Client: The target is a carbonic anhydrase from Bacillaceae: MNSDERTKVLFLTEAEYQPECFSNYVNHINPEDIIILNSNGREVLHPFGEIMREIIITVYQEKIKEVYVVGDKGTDTSLLGQWTCPSVPQDKLETLEYLFKNCKPEFPGVNLREWLEGNKSATDYVQKNADTIRNHPLVPDDVVIRGFFINTGTEEKIEEMVF

The starting design is a 90-residue minibinder: SRRLPRFARVEIGRMYLERISRIFSSPEGVREWLREQKERYPEKAEVYRKMLELLDDAIRDGNEELLAILRFLSESLLYNIIMEEYRRAQ

In silico complex, binder last:
Amino acid sequence: MNSDERTKVLFLTEAEYQPECFSNYVNHINPEDIIILNSNGREVLHPFGEIMREIIITVYQEKIKEVYVVGDKGTDTSLLGQWTCPSVPQDKLETLEYLFKNCKPEFPGVNLREWLEGNKSATDYVQKNADTIRNHPLVPDDVVIRGFFINTGTEEKIEEMVF
Amino acid sequence: SRRLPRFARVEIGRMYLERISRIFSSPEGVREWLREQKERYPEKAEVYRKMLELLDDAIRDGNEELLAILRFLSESLLYNIIMEEYRRAQ
């Protein structure tokens, strides 16, 4: 007979962190009950993409009731130039723009350039990705989505938001 | 409200997760799925043909970023198919 007495908490982060960095922010939760999903940067969270799929799988398999989206203001930088993805040849970009228009009818406001550039600030990362998770049709209503900010140099929580 | 009822969201989630794990475990799985959709939906043949062309290029070149983009687009198409199937079953 399976009984799940322990509640785990999911953290979506833009970089690699150890669970101990967050354990004091969640009412003394054991680091072993913290699951971290690293988005490897400030990518725009696609509602049906790989990271969202992993969030959904984790929420159901581990019976997650809280999801934290963590932005690191210590890494806010600005890349000012016009940029194409270096690993995608220029002649393929027009085809990709066509495909983006024709394959994703449910994504108003996300185009190829935004997808390639990702979120420009920790604030955008937290707000946009938390909203995407909160409003996702596959995320249960009883899952609480929280966002907060840290600074890499101090790893100190600066601000908390509830979605 | 735009949100589906809880029981519908759970069912769609199960269908989506099952198909993702079965179909999209590799670039080759994505390729076979795209070929199947091209035959099944001739009205979107240009979309699937262009995706297959880029996918073959990405596999040949080991272009991980292009593979990620094409997987993202394929998953979007799969979700739309699942939503359509769900609506028809109601």
């Amino acid at each position: 007979m399976n009984s799940d007495e322990r509640t785990k908490v999911l953290f979506l982060t833009e970089a690699e962190y150890q669970p101990e960095c967050f354990s004091n922010y969640v009412n003394h939760i054991n680091p072993e009950d913290i699951i971290i999903l690293n988005s490897n940067g400030r990518e725009v969270l696609h509602p049906f993409g790989e990271i969202m799929r992993e969030i959904i799988i984790t929420v159901y398999q581990e019976k997650i009731k809280e999801v934290y989206v963590v932005g690191d203001k210590g890494t806010d930088t600005s890349l000012l130039g016009q940029w194409t993805c270096p690993s995608v040849p220029q002649d393929k970009l027009e085809t990709l723009e066509y495909l983006f228009k024709n394959c994703k009818p449910e994504f108003p406001g996300v185009n190829l350039r935004e997808w390639l550039e990702g979120n420009k600030s920790a604030t955008d990362y937290v707000q946009k990705n938390a909203d995407t998770i909160r409003n996702h049709p596959l995320v249960p209503d009883d899952v609480v989505i929280r966002g907060f900010f840290i600074n890499t140099g101090t790893e100190e929580k600066i601000e908390e938001m509830v979605f | 409200s735009r949100r589906l009822p809880r029981f519908a969201r759970v069912e769609i989630g199960r269908m989506y997760l099952e198909r993702i794990s079965r179909i999209f475990s590799s670039p080759e799985g994505v390729r076979e799925w795209l070929r199947e959709q091209k035959e099944r939906y001739p009205e979107k043949a240009e979309v699937y043909r262009k995706m297959l062309e880029l996918l073959d290029d990405a596999i040949r070149d080991g272009n991980e970023e292009l593979l990620a983009i094409l997987r993202f687009l394929s998953e979007s198409l799969l979700y739309n198919i699942i939503m359509e199937e769900y609506r028809r079953a109601q």

How does it sit?

Consultant: Binder helix 1 lies against target R53, I57 and the P137 to D141 loop. Helix 3 follows the target helix carrying K92, T95, Y98 and L99, while helix 4 meets target H46, F48, F100 and W115. All structures and binding outcomes here are computed, not measured.

Client: The first round is R71F/L77M. Binder R71 sits near the like charge of target R53, and L77 touches target C103. True or false: this weakens binding.

Consultant: False; predicted binding barely shifts, so the starting design stays. M77 still touches C103, while F71 finds no steady partner. Removing the repulsion brings no evident benefit in this pair.

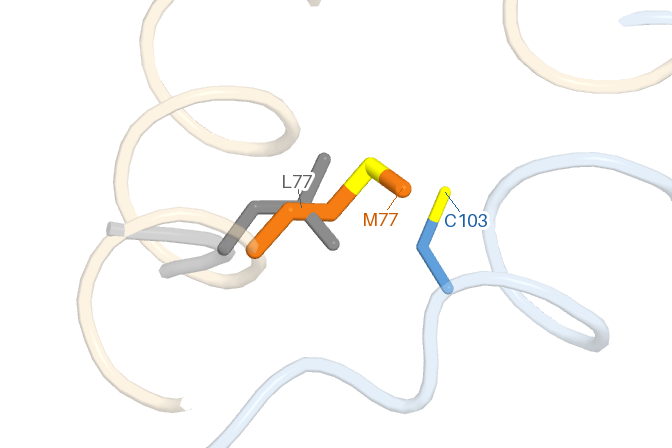
L77M beside target C103, with the old side chain gray, the new one orange and target residues blue. Each close-up shows one of several predicted models, with close polar atoms joined by dashes; the text goes by what most predictions agree on, which may be fewer bonds.

Client: Binder D57 rests against target K92 and forms a salt bridge with it. Would D57E bind better or worse?

Consultant: Neither; the prediction is about the same. E57 loses the packing but keeps the bridge, so either acid seems to serve.

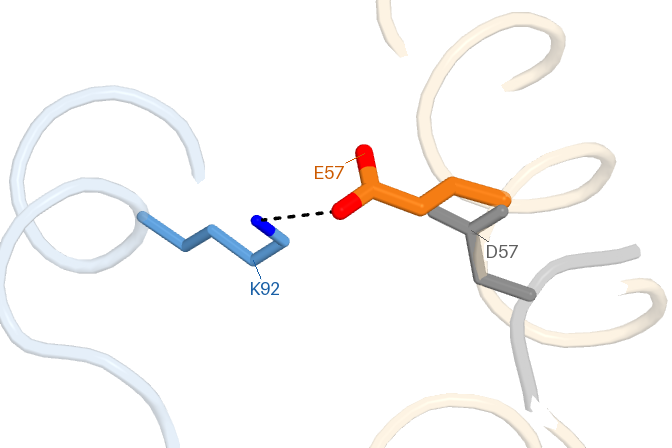
D57E with target K92.

Client: Binder G13 grazes target L138, and L17 contacts target I57. Can you tell me whether G13M/L17V helps or hurts?

Consultant: Most likely neither, as modelled. M13 reaches target I56, Y60 and L138, and V17 keeps I57. The added contact may offset the smaller valine, or neither may matter much.

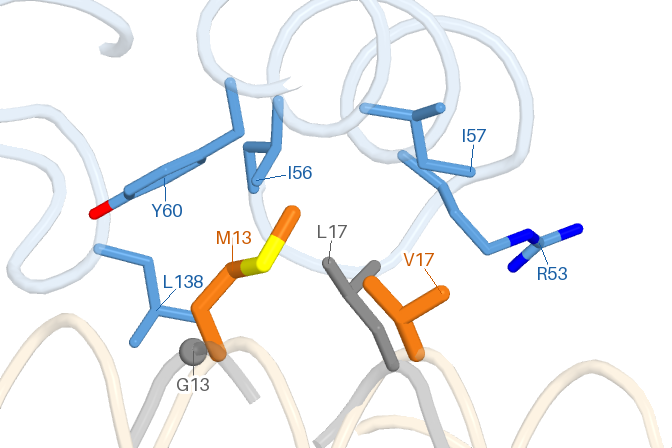
G13M/L17V among target R53, I56, I57, Y60 and L138.

Client: Binder V47 lies on target Y98 and N102. True or false: V47W would outperform the best design so far.

Consultant: False, it is predicted to underperform. W47 adds target C103, but helix 1 loses contacts with target L138, I57 and R53. The bulky ring may shift the whole binder.

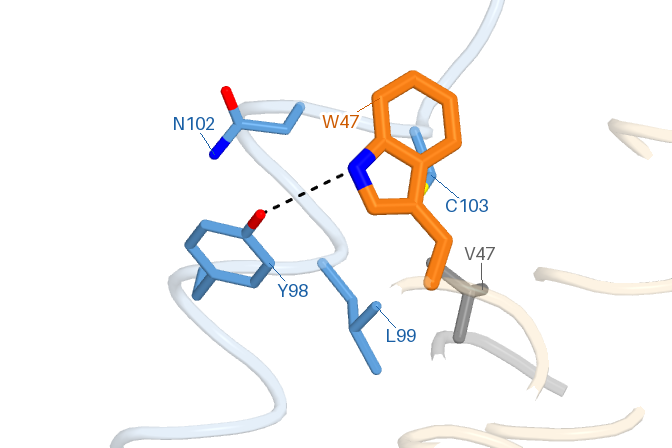
V47W near target Y98, L99, N102 and C103.

Client: Binder F72 touches target H46, F100 and W115. True or false: F72T weakens binding.

Consultant: False, predicted binding strengthens, and this becomes the best design so far. T72 keeps H46 and W115 and trades F100 for target G49. Binder E65 gains target S87, though R9 loses a backbone hydrogen bond. A smaller side chain plausibly lets helix 4 settle more comfortably.

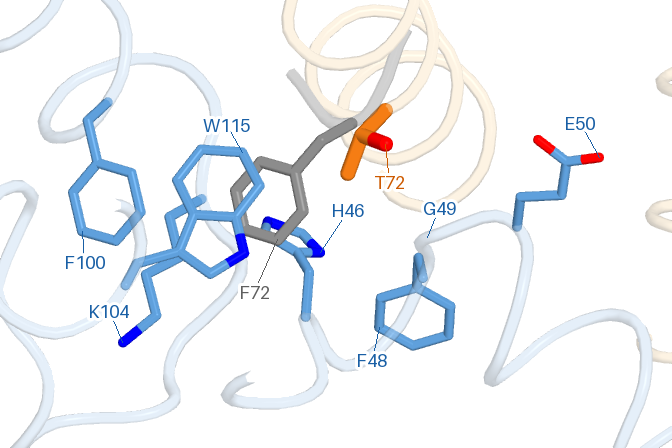
F72T with target H46, F48, G49, F100 and W115.

Client: Binder L17 meets target I57, and L73 nestles against target L99, F100 and C103. Would L17K/L73Y bind better or worse?

Consultant: Far worse, in the prediction. K17 has no stable contact, while Y73 hydrogen-bonds to the backbone of target L99 and F100. Binder R9 also loses its salt bridge. Both changes bring polar groups to greasy surfaces, so either could be responsible.

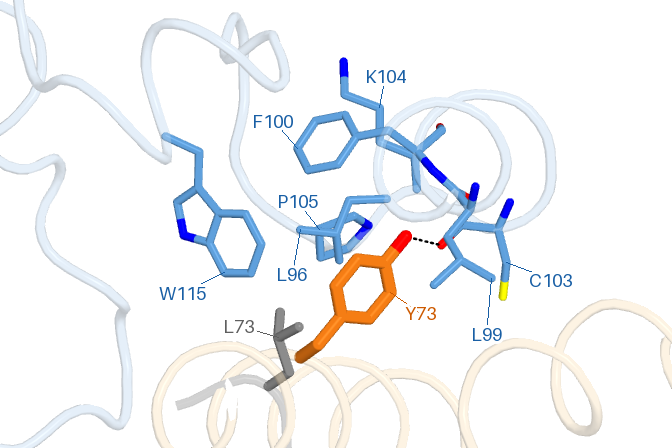
L73Y among target L99, F100, C103, P105 and W115.

Client: Binder E46 leans on target Y98, and L73 occupies that same greasy patch. What happens to binding with E46Q/L73A?

Consultant: It is predicted to be far worse: the complex cannot be modelled with confidence, so there are no contacts to interpret. Alanine might leave the patch unfilled, but this round cannot separate the changes.

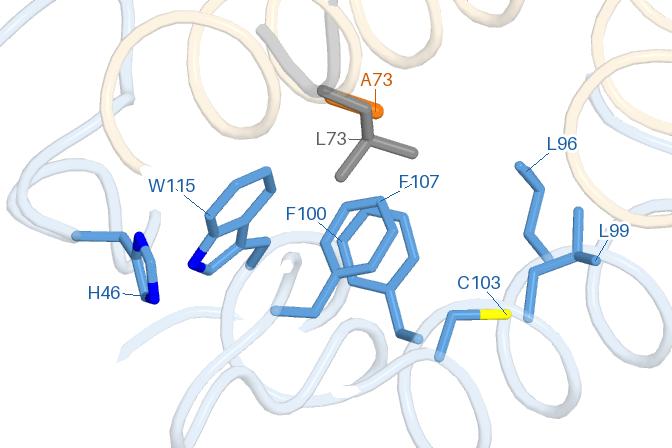
L73A with target L99, F100, C103 and W115.

Client: Binder S21 has no steady partner, and E46 touches target Y98. True or false: S21E/E46Q would outperform the best design so far.

Consultant: True, by a large predicted margin, and both changes carry forward. Q46 stays on Y98 and E21 still has no partner, so the contacts don't explain the gain. Since E46Q is tolerated here, L73A looks the likelier cause of the previous loss.

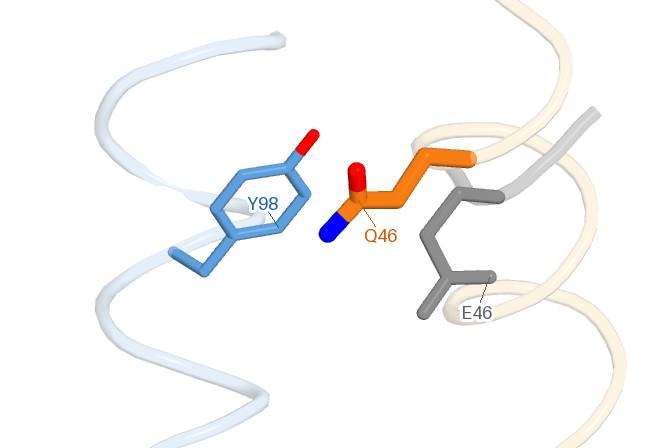
E46Q beside target Y98.

Client: Binder T72 touches target H46, G49 and W115. True or false: reverting with T72F weakens binding.

Consultant: True, it is predicted to be far weaker. F72 regains target F100, and the binder picks up polar links to target K104 and E106, but contacts with target Y60, I57 and L116 disappear. Again the ring appears too bulky for the best seating.

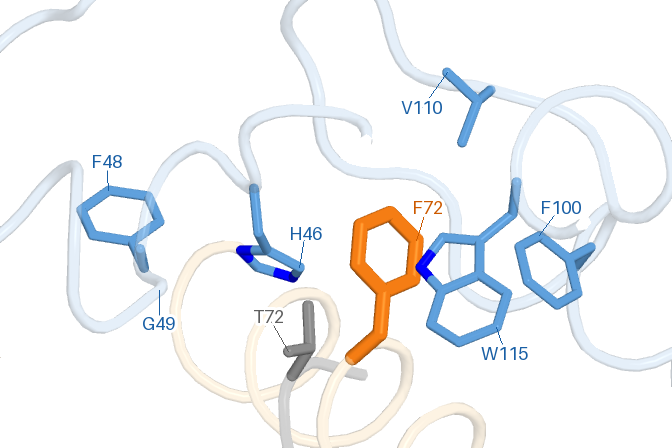
T72F with target H46, F48, G49, F100 and W115.

Client: Binder R71 is still near target R53, and L73 now touches target L99, F100, C103 and W115. Would R71E/L73Y bind better or worse?

Consultant: Far worse, as computed. E71 forms no salt bridge, and Y73 hydrogen-bonds to the target backbone but leaves F100. Both tyrosine variants fare badly, which casts suspicion on it, although neither isolates it.

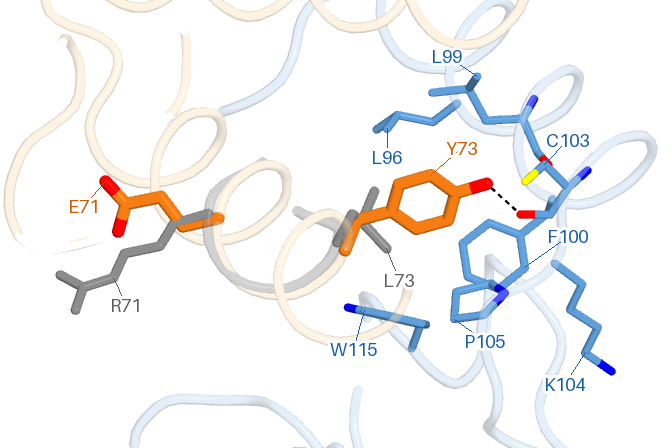
R71E/L73Y near target L99, F100, C103, P105 and W115.

Client: Binder R3 pairs with target D141 while near target R134, and Y16 now lies on target F48. Which way does binding go with R3V/Y16M?

Consultant: The prediction is far worse. V3 gives up the salt bridge. M16 keeps F48, but contacts with target L138, I57 and G49 vanish. Losing the charge, the ring or both could account for it.

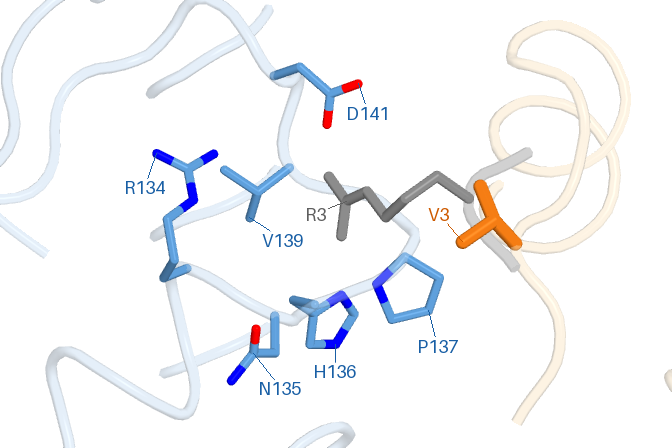
R3V near target R134, P137, V139 and D141.

Client: Take Y16L alone, again at target F48. True or false: it would outperform the best design so far.

Consultant: False, it is predicted to fall far short. L16 still touches F48, but binder T72, S76 and Y79 lose target G49, F48 and L138, respectively. Tyrosine may brace the neighbouring helix 4 in a way that leucine and methionine cannot.

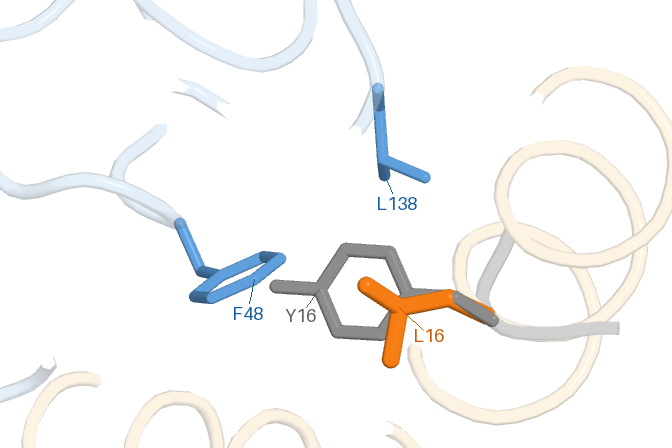
Y16L with target F48 and L138.

Client: Binder I20 touches target R53, and L54 spans target K92, T95 and L96. True or false: I20V/L54Q weakens binding.

Consultant: False; modelled binding hardly moves. V20 keeps R53, while Q54 keeps T95 and hydrogen-bonds to K92, perhaps compensating for lost packing. The design stays as it is.

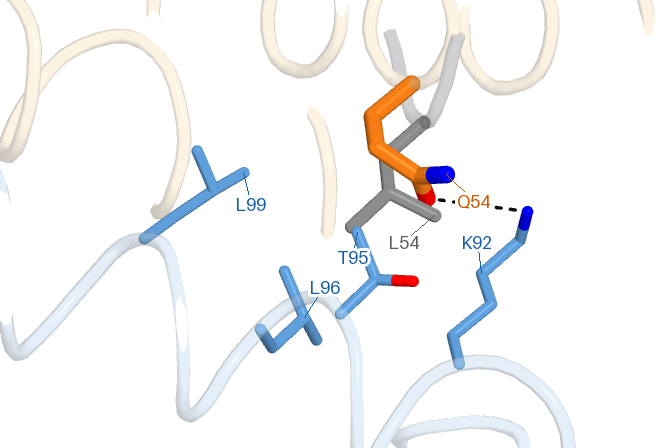
L54Q beside target K92, T95, L96 and L99.

Client: Would L73H, replacing the leucine against target L99, F100, C103 and W115, bind better or worse?

Consultant: Far worse, by prediction. H73 loses W115 and keeps the rest. This change stands alone, and suggests that burying a polar ring in this hydrophobic patch is costly.

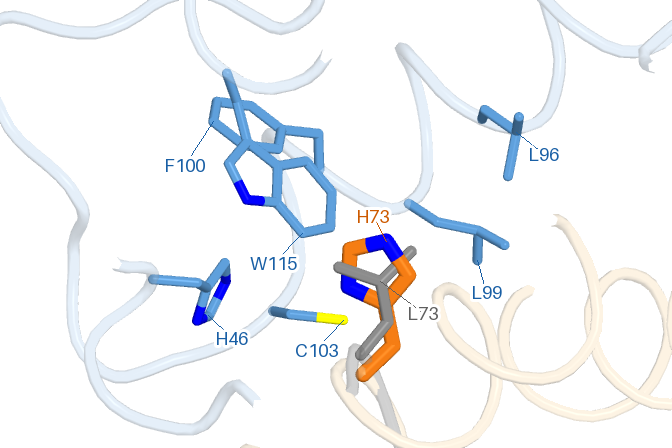
L73H among target L99, F100, C103 and W115.

Client: Binder R9 touches target P137 and L138, hydrogen-bonds to the V139 backbone and pairs with D141. Binder K44 has no regular partner. Does R9K/K44M improve or worsen binding?

Consultant: It is predicted to improve it, giving a new best design so far. K9 keeps the salt bridge, hydrogen-bonds to the backbone of both P137 and V139, and lies along L138 to P140. M44 only brushes target N102. Lysine's compact charged tip may suit the loop's carbonyls, though neither change is tested alone.

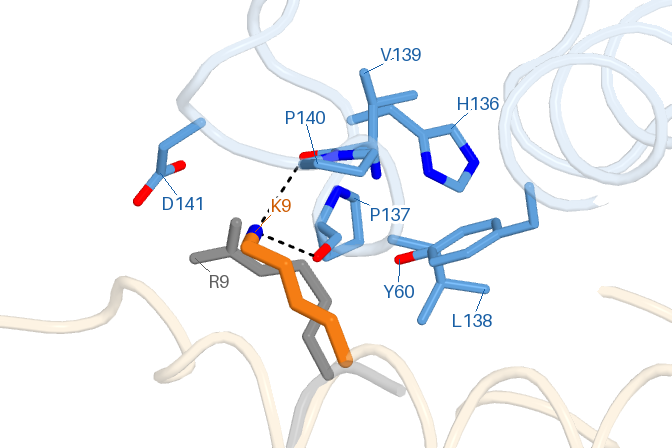
R9K against the target loop from H136 to D141.

Client: Binder G13 skims target L138, and L54 covers target K92, T95 and L96. True or false: G13Y/L54A would outperform the best design so far.

Consultant: False, they are predicted to tie. Y13 reaches target I56, I57 and Y60, while A54 scarcely reaches T95. A gain and a loss may cancel, or both positions may simply be tolerant.

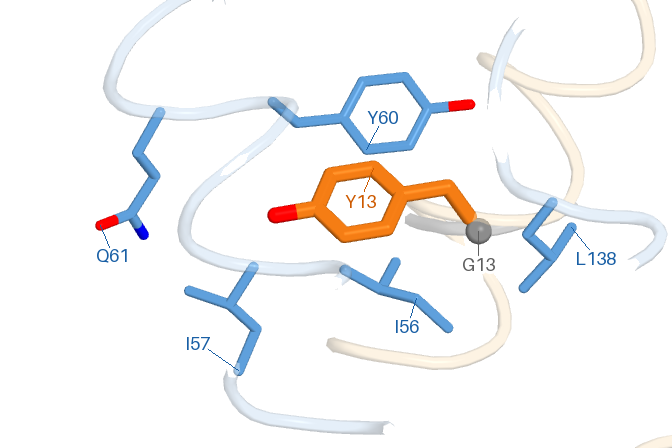
G13Y near target I56, I57, Y60 and L138.

Client: Binder L73 now rests on target F100 and W115, and E75 pairs with target R53. True or false: L73F/E75K weakens binding.

Consultant: False; expected binding is about level, and neither change is kept. F73 adds target L99 and C103, while K75 touches target F48 and pairs with target E50 instead. Phenylalanine's acceptability suggests that polarity, more than size, troubles tyrosine and histidine at 73.

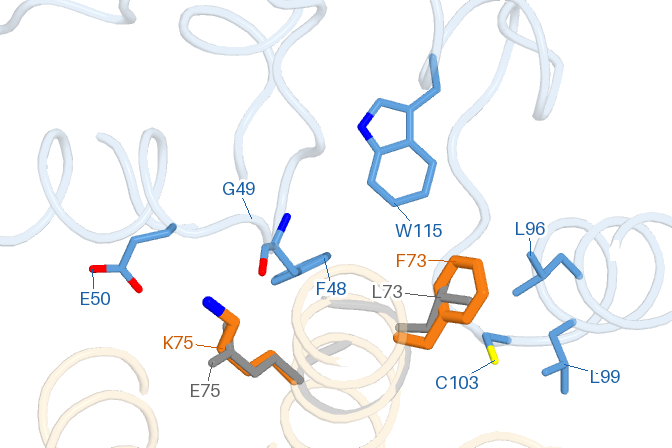
L73F/E75K with target F48, E50, L99, C103 and W115.

Client: Binder L17 touches target R53 and I57, and I69 touches target P86, L96, W115 and L116. Would L17K/I69M bind better or worse?

Consultant: Far worse, as predicted. K17 keeps only I57, and M69 loses P86 and L96. Lysine near R53 may be repelled, and both L17K variants do badly, but methionine's poorer fit could also contribute.

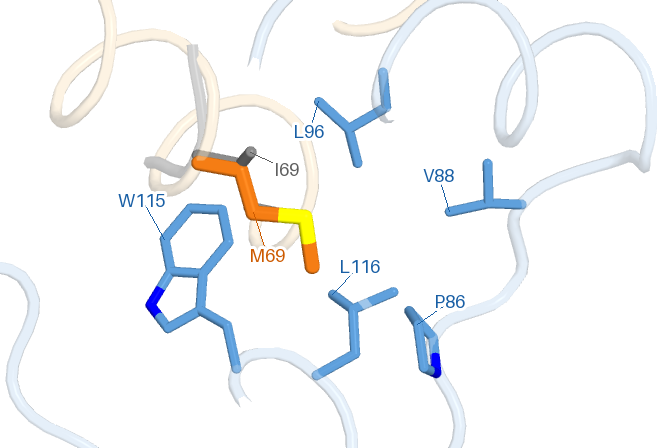
I69M among target P86, V88, L96, W115 and L116.

Client: Which design is best overall?

Consultant: The one carrying R9K/S21E/K44M/E46Q/F72T. It is predicted to bind far better than the start, with a confidently modelled interface: SRRLPRFAKVEIGRMYLERIERIFSSPEGVREWLREQKERYPEMAQVYRKMLELLDDAIRDGNEELLAILRTLSESLLYNIIMEEYRRAQ

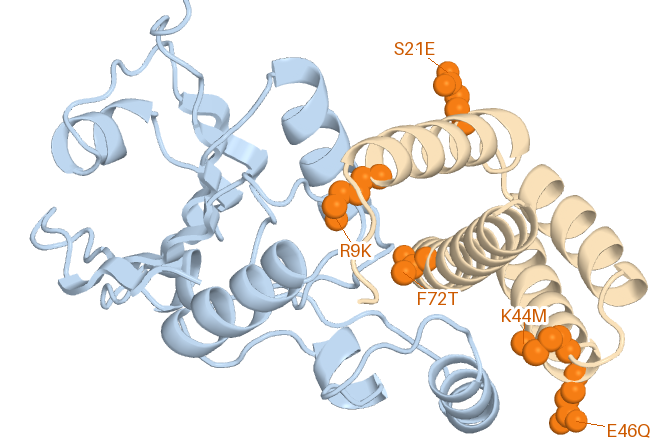
The final complex, with the target pale blue, the binder pale orange and side chains that differ from the start as orange spheres.

Client: What does this target want from a binder?

Consultant: The predictions favor a hydrophobic helix 4 face against target F100 and W115: leucine or possibly phenylalanine at binder 73, isoleucine retained at 69, and small threonine at 72. On helix 1 they favor tyrosine at 16 against target F48, a nonpolar residue at 17 against target I57, and a positive charge at 9 for target D141, joined by another at loop position 3. Lysine at 9 with M44, and E21 with Q46, are supported only as pairs. Binder positions 13, 54, 57 and 75 look more forgiving.

The predictions argue against phenylalanine at 72, tryptophan at 47, leucine at 16 and histidine at 73. On evidence from paired changes, also avoid tyrosine or alanine at 73 and lysine at 17. Extra local contact appears to be worth little when it unseats the rest of the binder.